Interviewer: How does a small protein grip a surface where greasy side chains lie among charges of both signs?

Designer: That is the problem posed by this site on SdhE, an FAD assembly factor from Gammaproteobacteria. All structures and outcomes here are computed, so experiments might disagree.

Interviewer: The target sequence is: MSEQNLNAEEHIRRLRWHCRRGIKEVEVLLVPFFEERYTQLNPQDQQRFELLLEQHDVDMFEWFTHRSKPEDPDLAHIVSLVLSRVGS

The starting minibinder is: RRIRVIEGEVPYSSSSREESLRKVIRDVKRILREYLGIELSDEEFDRLLRRAYRYLFRRGYSAVVLVANENYMVFLELEDGRIKYRVYIYEN

Here is the predicted structure of the unmutated complex.
């Protein structure tokens, strides 16, 4: 197995670990989205999801419950995408 | 904005999984009608039921968000032989 393949697997494991959050509702939105959608996203949306994982749980909870909206358009886009999996 | 949270729970066993989920979705339907004036259609009811069953009892998740939109979010969790639910209602 090449070093590049090991690095890619390590990256995925790190992201999966980062989907674990202190606010359960946030975690339950992030984890299934990551497992079901992440590898099928285009590279830009993958980068947006990684950016989302750097945000605080309270901020994400407020965005996911529409209590506030992200100012960053990249965050607004990926928040909308995460919610689209459970929308309507 | 305020968030009102309505909670409840229903016991389940391996033989009553679908029946218990139906009770949960009926509670959710009543809550959405009472607090938001929203009537879930039979199709919406069935969609939520199938999603809950798929994630909690086929995919093995211990929790699921059944639906989230501008007005509400419905969260279910399996704990200690019970299906626990939280309905988040977004108010002005």
């Amino acid at each position: 197995m090449s070093e590049q393949n090991l690095n890619a697997e390590e990256h995925i494991r790190r992201l999966r670990w980062h989907c674990r959050r202190g606010i359960k509702e946030v975690e339950v939105l992030l984890v299934p989205f990551f497992e079901e959608r992440y590898t099928q996203l285009n590279p830009q949306d993958q980068q947006r999801f990684e950016l989302l994982l750097e945000q605080h749980d309270v901020d994400m909870f407020e965005w996911f419950t529409h209590r506030s909206k992200p100012e960053d358009p990249d965050l607004a886009h990926i928040v909308s995408l995460v919610l689209s999996r459970v929308g309507s | 904005r305020r968030i009102r949270v309505i909670e409840g729970e229903v016991p389940y066993s391996s033989s009553s999984r679908e029946e218990s989920l139906r009770k949960v979705i009926r509670d959710v339907k009543r809550i959405l009608r009472e607090y938001l004036g929203i009537e879930l259609s039979d199709e919406e009811f069935d969609r939520l039921l199938r999603r809950a069953y798929r994630y909690l009892f086929r995919r093995g998740y211990s929790a699921v968000v059944l639906v989230a939109n501008e007005n509400y979010m419905v969260f279910l969790e399996l704990e200690d032989g019970r299906i626990k639910y939280r309905v988040y209602i977004y108010e002005n």

What do the binder substitutions Glu70Asp and Met73Phe do?

Designer: The variant is predicted to bind more weakly. Loop residue Asp70 gains a hydrogen bond to target His66, and Phe73, on strand 3, adds target Leu29 and Thr65 to methionine's contact with Glu25. However, binder Val65 and Ala68 lose their hold on target Val86, which may outweigh those gains.

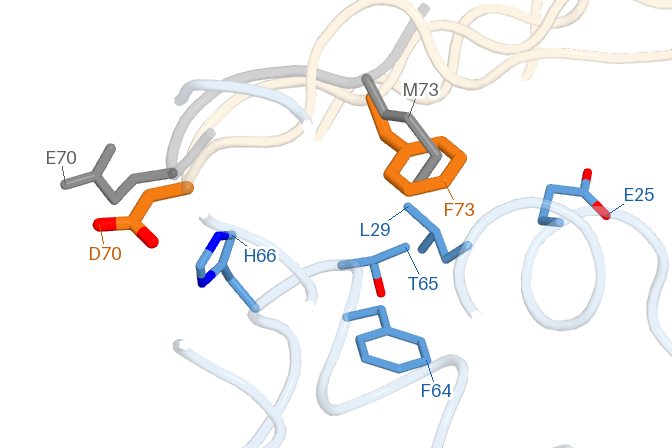
Met73Phe and Glu70Asp near target Glu25, Leu29, Thr65 and His66, with old side chains gray, new ones orange and target residues blue. Throughout, dashed lines are the polar contacts of just the one model drawn; the discussion ignores those that don't recur across predictions.

Interviewer: What about Ile3Met with Tyr55Glu?

Designer: That pair is computed to be favorable and becomes the current lead. On helix 2, Tyr55 hydrogen-bonds to target Glu36 and Arg85; glutamate instead forms a salt bridge with Arg85, plausibly worth the repulsion from Glu36. Met3, on strand 1, has no steady contact, though neither substitution is tested alone.

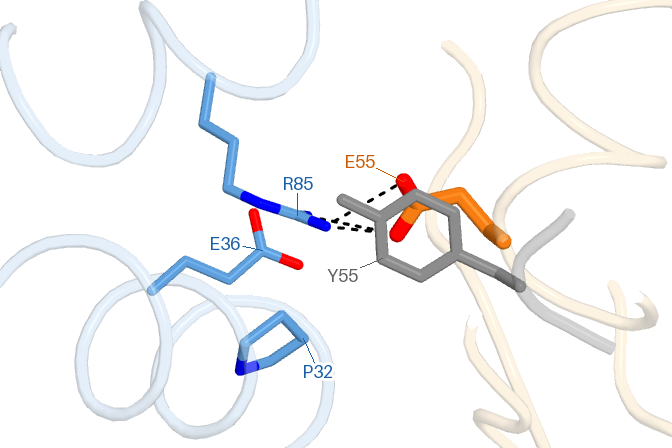
Tyr55Glu near target Glu36 and Arg85.

Interviewer: And Val64Trp on that background?

Designer: It is predicted to bind much more weakly. This strand 2 valine only grazes target Val28. Tryptophan reaches target Pro32, but binder Glu55 loses its salt bridge and Tyr61 its hydrogen bond, suggesting that the bulky ring displaces its neighbors.

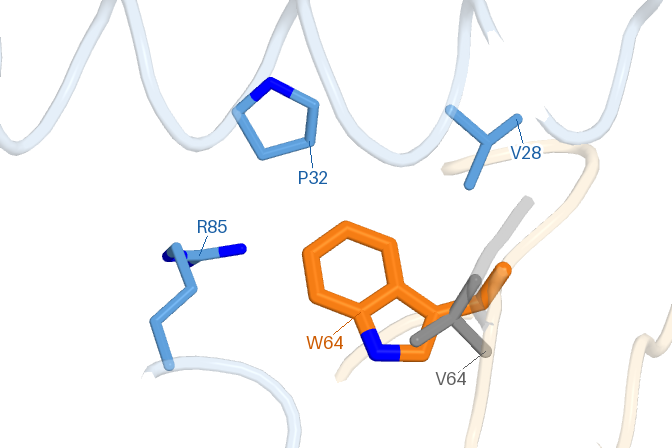
Val64Trp near target Val28, Pro32 and Arg85.

Interviewer: How do Arg51Glu and Phe75Ala fare?

Designer: They are computed to be strongly unfavorable. Arg51, on helix 2, hydrogen-bonds to the backbone of target Arg85 and rests against Val86; glutamate does neither. On strand 3, alanine gives up the phenylalanine's coverage of target Lys24, Glu25 and Val28. Either loss could be responsible.

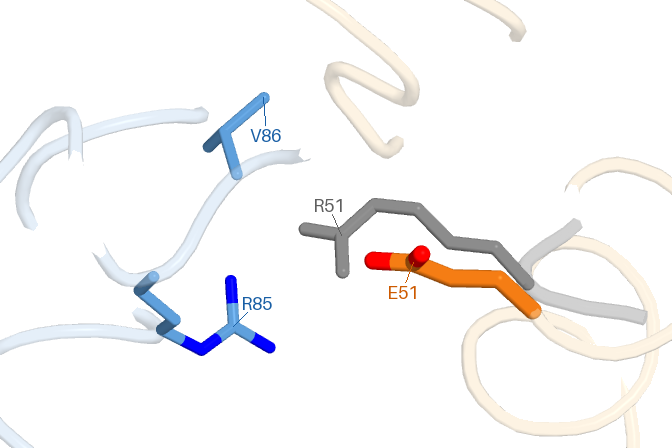
Arg51Glu near target Arg85 and Val86.

Interviewer: What happens with Arg2Glu and Tyr61Gln?

Designer: Predicted binding is about unchanged. Position 2, on strand 1, loses only a glancing contact. In the loop, Gln61 abandons tyrosine's contacts with target Pro32 and Glu36, and binder Glu55 loses its salt bridge. Gains elsewhere may compensate, including a backbone hydrogen bond between binder Ala68 and target Val86.

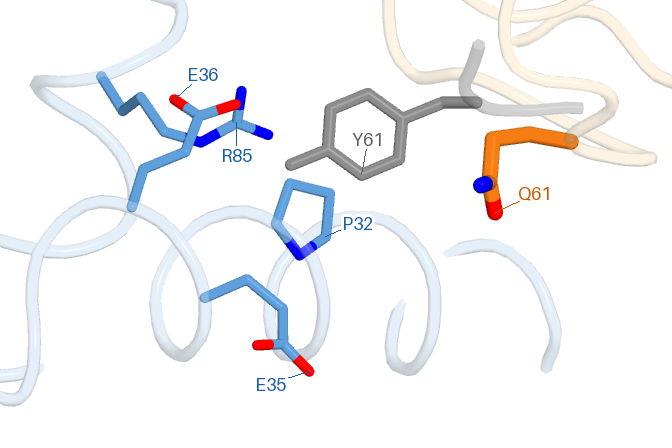
Tyr61Gln near target Pro32 and Glu36.

Interviewer: Suppose Glu70Asp and Met73Phe go into the current lead?

Designer: Now the variant is predicted to bind more tightly, and both are kept. Asp70 loosens contact with target His66, while Phe73 adds target Leu29 and Phe64 to Glu25 and Thr65, a setting that suits an aromatic ring. Binder Asn69 gains a hydrogen bond to target His66, and nothing is lost elsewhere. The same substitutions can evidently act differently on different backgrounds.

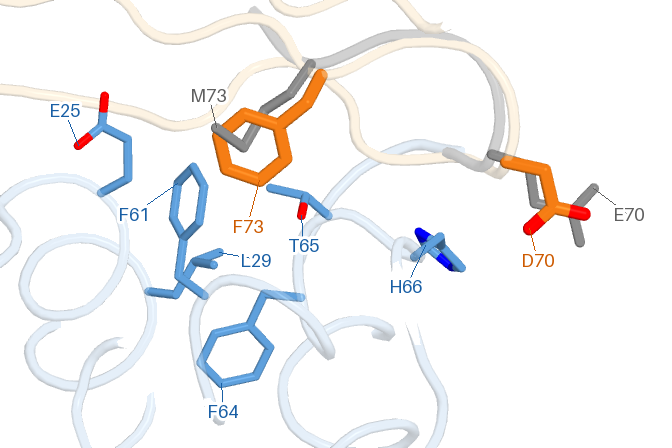
Met73Phe and Glu70Asp near target Leu29, Phe64, Thr65 and His66.

Interviewer: What of Leu66Gln with Arg86Lys?

Designer: That variant is predicted to bind far more weakly. Binder position 86, on strand 4, keeps its salt bridge to target Glu25, and position 66, on strand 2, hardly meets the target either way. Binder Asn69 loses its hydrogen bond to target Ser88, but the contacts don't readily explain so large an effect.

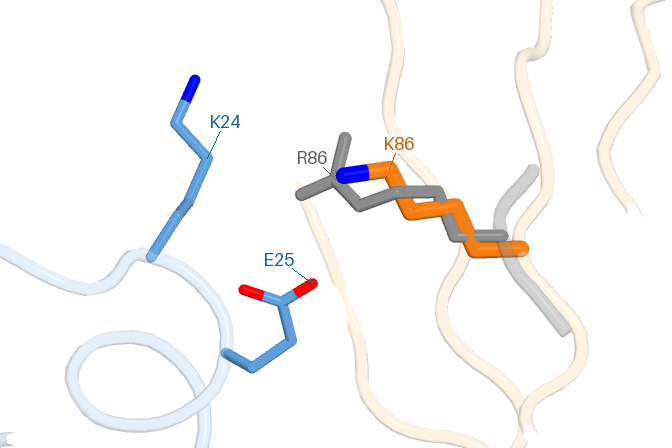
Arg86Lys near target Lys24 and Glu25.

Interviewer: And Ser62Asp with Val67Leu?

Designer: The combination is computed to be very unfavorable. Loop residue Asp62 gains a salt bridge to target Lys24. On strand 2, however, leucine loses valine's fit against target Gly87 and Ser88, and binder Ala68 and Asn69 lose their hydrogen bonds there. Loosening that tail probably costs more than the charge pair returns.

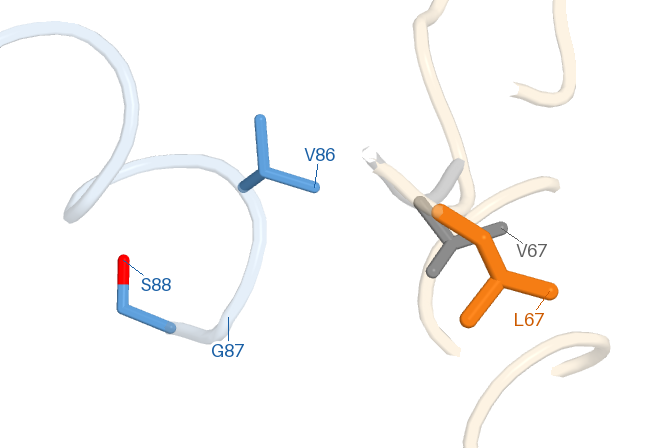
Val67Leu near target Val86, Gly87 and Ser88.

Interviewer: Where do Glu55Asp and Ala68Glu take things?

Designer: To a variant predicted to bind much more weakly. Asp55 preserves the salt bridge to target Arg85. Glu68, on strand 2, reaches target His66, Leu83 and Val86 but loses alanine's backbone hydrogen bond with Gly87. Its neighbors also lose tail contacts, so the longer side chain may be prying the chains apart.

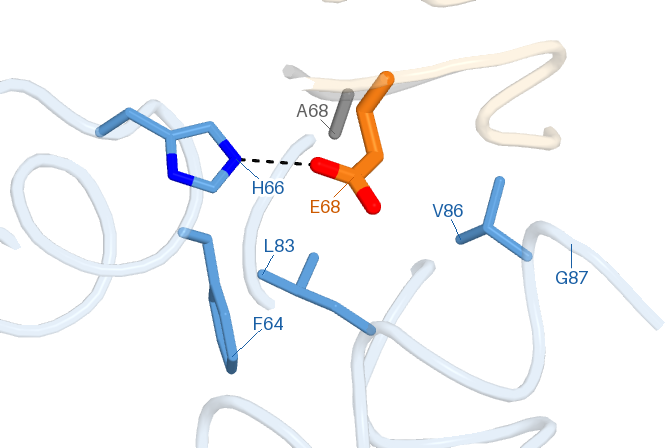
Ala68Glu near target His66, Leu83, Val86 and Gly87.

Interviewer: How about Ser62Trp and Phe75Trp?

Designer: Together they are computed to be highly unfavorable. Trp62 newly touches target Lys24 and Val28, while Trp75 covers the same residues as phenylalanine. Binder Glu77 loses its salt bridge to target Lys24, and some tail contacts disappear, perhaps because two large rings crowd one patch.

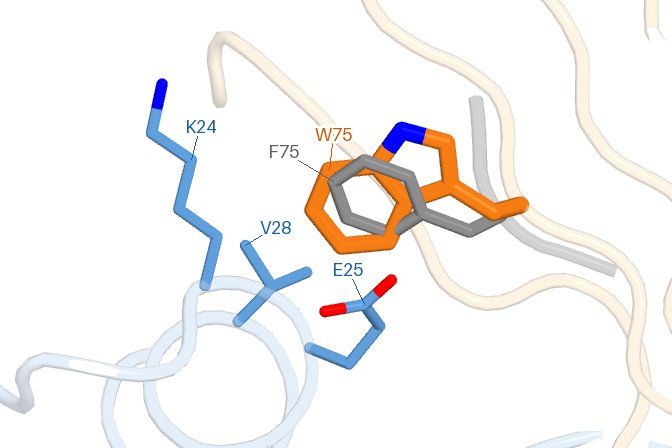
Phe75Trp near target Lys24, Glu25 and Val28.

Interviewer: What does Tyr61Asn do alone?

Designer: It is predicted to bind more weakly. Tyrosine's contacts with target Pro32 and Glu36 vanish, as does binder Glu55's salt bridge. The earlier glutamine variant absorbs similar losses, so the ring seems useful, though dispensable when other contacts compensate.

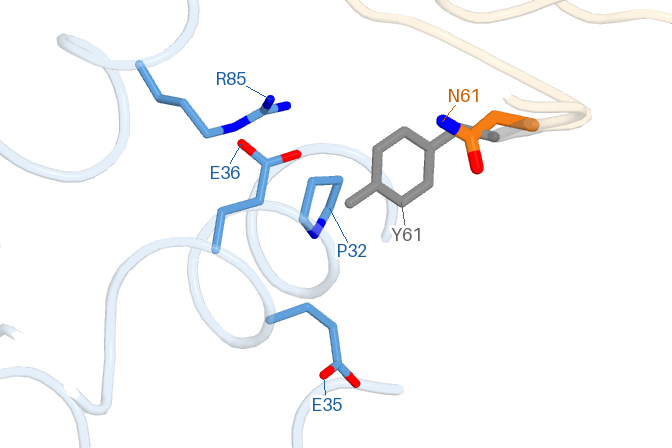
Tyr61Asn near target Pro32, Glu36 and Arg85.

Interviewer: And Glu55Asp paired with Ser62Gln?

Designer: Computed binding stays about level, so the current lead stands. Asp55 still pairs with target Arg85, and Gln62, like serine, finds no lasting partner. Since aspartate is tolerated here, Ala68Glu is the likelier cause of the earlier drop.

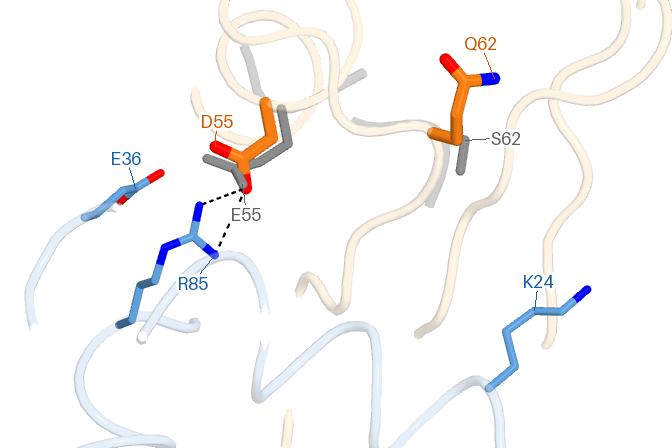
Glu55Asp and Ser62Gln near target Lys24, Glu36 and Arg85.

Interviewer: What follows from Phe73Asn?

Designer: This substitution is computed to be strongly unfavorable. The small polar side chain keeps target Thr65 but loses Glu25, Leu29 and Phe64, and binder Val67 and Ala68 let go of the tail. As a single change, it argues for a large hydrophobic residue here.

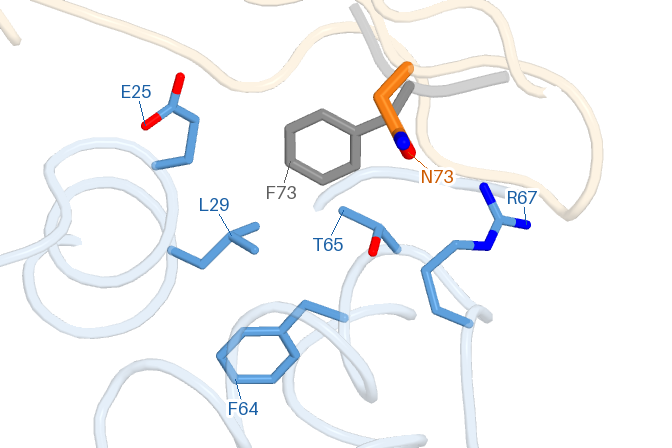
Phe73Asn near target Glu25, Leu29, Phe64 and Thr65.

Interviewer: And from Tyr90Asn?

Designer: The variant is predicted to bind more tightly and becomes the current lead. On strand 4, asparagine keeps the hydrogen bond to target Thr65's backbone while shedding the ring's contacts with Thr65 and Arg67. Binder Met3 now lies against target Arg67, and binder Asn69 against target Ser88, so the smaller residue may let others settle closer.

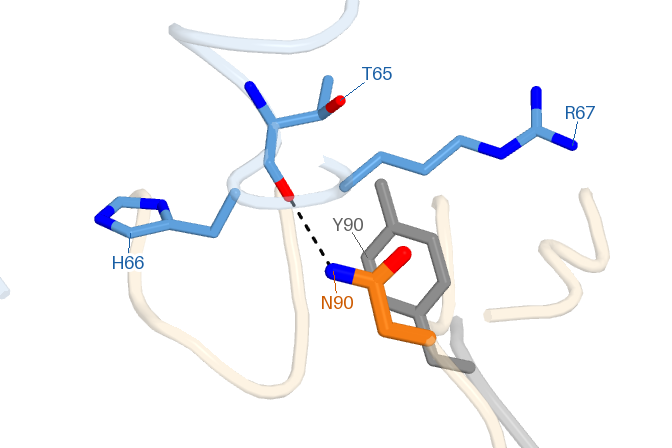
Tyr90Asn near target Thr65, His66 and Arg67.

Interviewer: How do Val64Arg and Glu77Lys compare?

Designer: They are computed to be unfavorable. Reversing the charge at 77, on strand 3, removes the salt bridge to target Lys24. Arg64 reaches target Pro32 but brings positive charge near Arg85, and binder Arg51 loses its contacts. Both charge changes plausibly contribute.

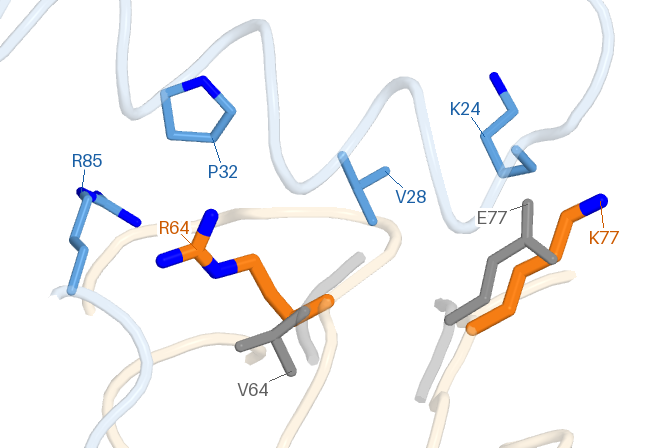
Val64Arg and Glu77Lys near target Lys24, Pro32 and Arg85.

Interviewer: What about Met3Leu with Ala68Tyr?

Designer: That design is predicted to bind far more weakly. Leu3 keeps target Phe61 and Arg67 but loses Thr65. Tyr68 meets target His66, Leu83 and Val86 while forfeiting the backbone bond to Gly87. This echoes glutamate at 68, suggesting that size is the problem.

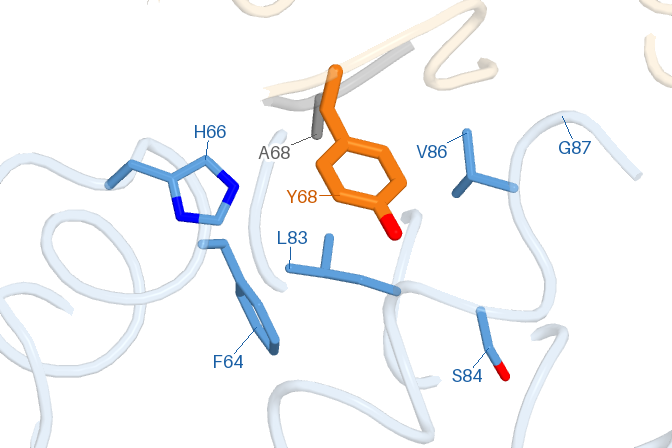
Ala68Tyr near target His66, Leu83, Val86 and Gly87.

Interviewer: And Arg51Ile with Val65Glu?

Designer: The pair is computed to be very unfavorable. Isoleucine cannot supply arginine's hydrogen bond to target Arg85. Glu65, on strand 2, keeps target Leu29 but loses Val86, and placing a charge among those hydrophobic residues is probably costly. The two effects can't be separated.

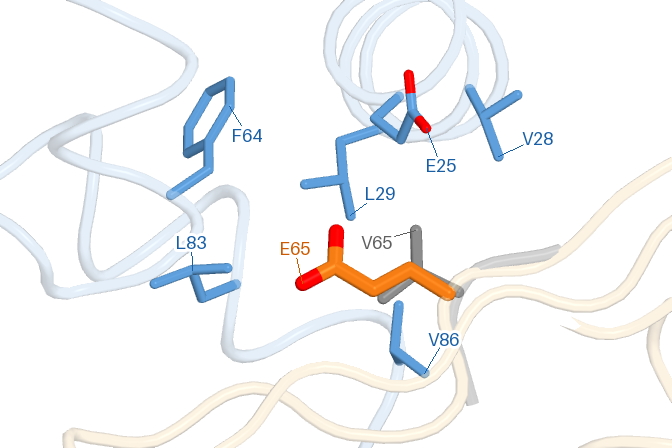
Val65Glu near target Val28, Leu29 and Val86.

Interviewer: What does Leu66His do?

Designer: It is predicted to bind much more weakly. Both side chains merely brush target Val86, so direct contact doesn't explain it. Binder Arg51 switches backbone partners and binder Val67 loses target Ser88. Given the Leu66Gln variant too, leucine may support the binder's own structure.

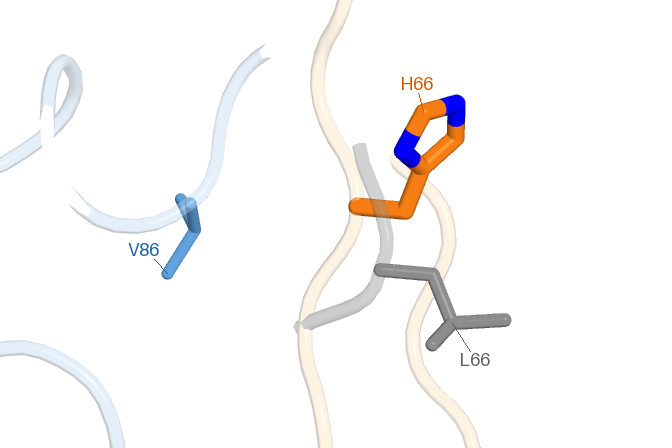
Leu66His near target Val86.

Interviewer: Which design is best overall?

Designer: The one carrying Ile3Met, Tyr55Glu, Glu70Asp, Met73Phe and Tyr90Asn. It is predicted to bind far more tightly than the start, with a confidently modelled interface.

Its sequence is: RRMRVIEGEVPYSSSSREESLRKVIRDVKRILREYLGIELSDEEFDRLLRRAYRELFRRGYSAVVLVANDNYFVFLELEDGRIKYRVYINEN

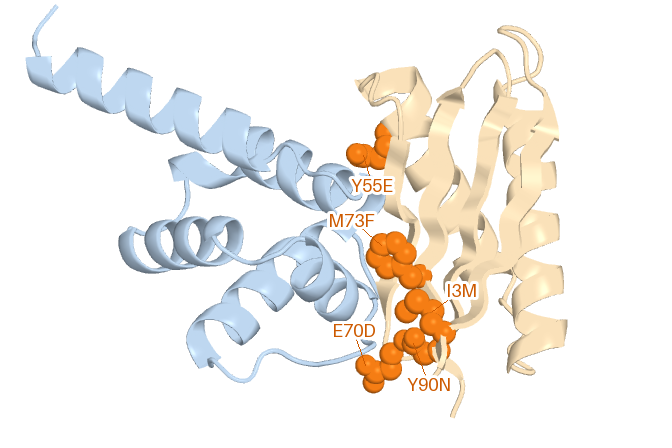
The whole final complex, with the target pale blue, the binder pale orange and side chains that differ from the start as orange spheres.

Interviewer: So what does this target want from a binder?

Designer: The predictions favor a hydrophobic center: binder Phe73 against target Leu29 and Phe64, binder Phe75 across target Lys24, Glu25 and Val28, and binder Val65 against target Leu29 and Val86. They also favor a close fit to the target's tail through binder Val67, a small Ala68 and Asn69, with Leu66 retained.

Around that center, they favor complementary charges: an acid at 55 for target Arg85, Glu77 for target Lys24, and arginines at 59 and 86 for target Glu36 and Glu25. Binder Arg51 and a compact Asn90 hydrogen-bond to the target's backbone, while Tyr61 covers target Pro32.

In the binder, they argue against bulk at 64 and 68, polar replacements at 65, 66 and 73, and shrinking or enlarging Phe75, although several of these lessons rest on paired substitutions. A new contact seldom helps predicted binding when it comes at the expense of the fit along the target's tail.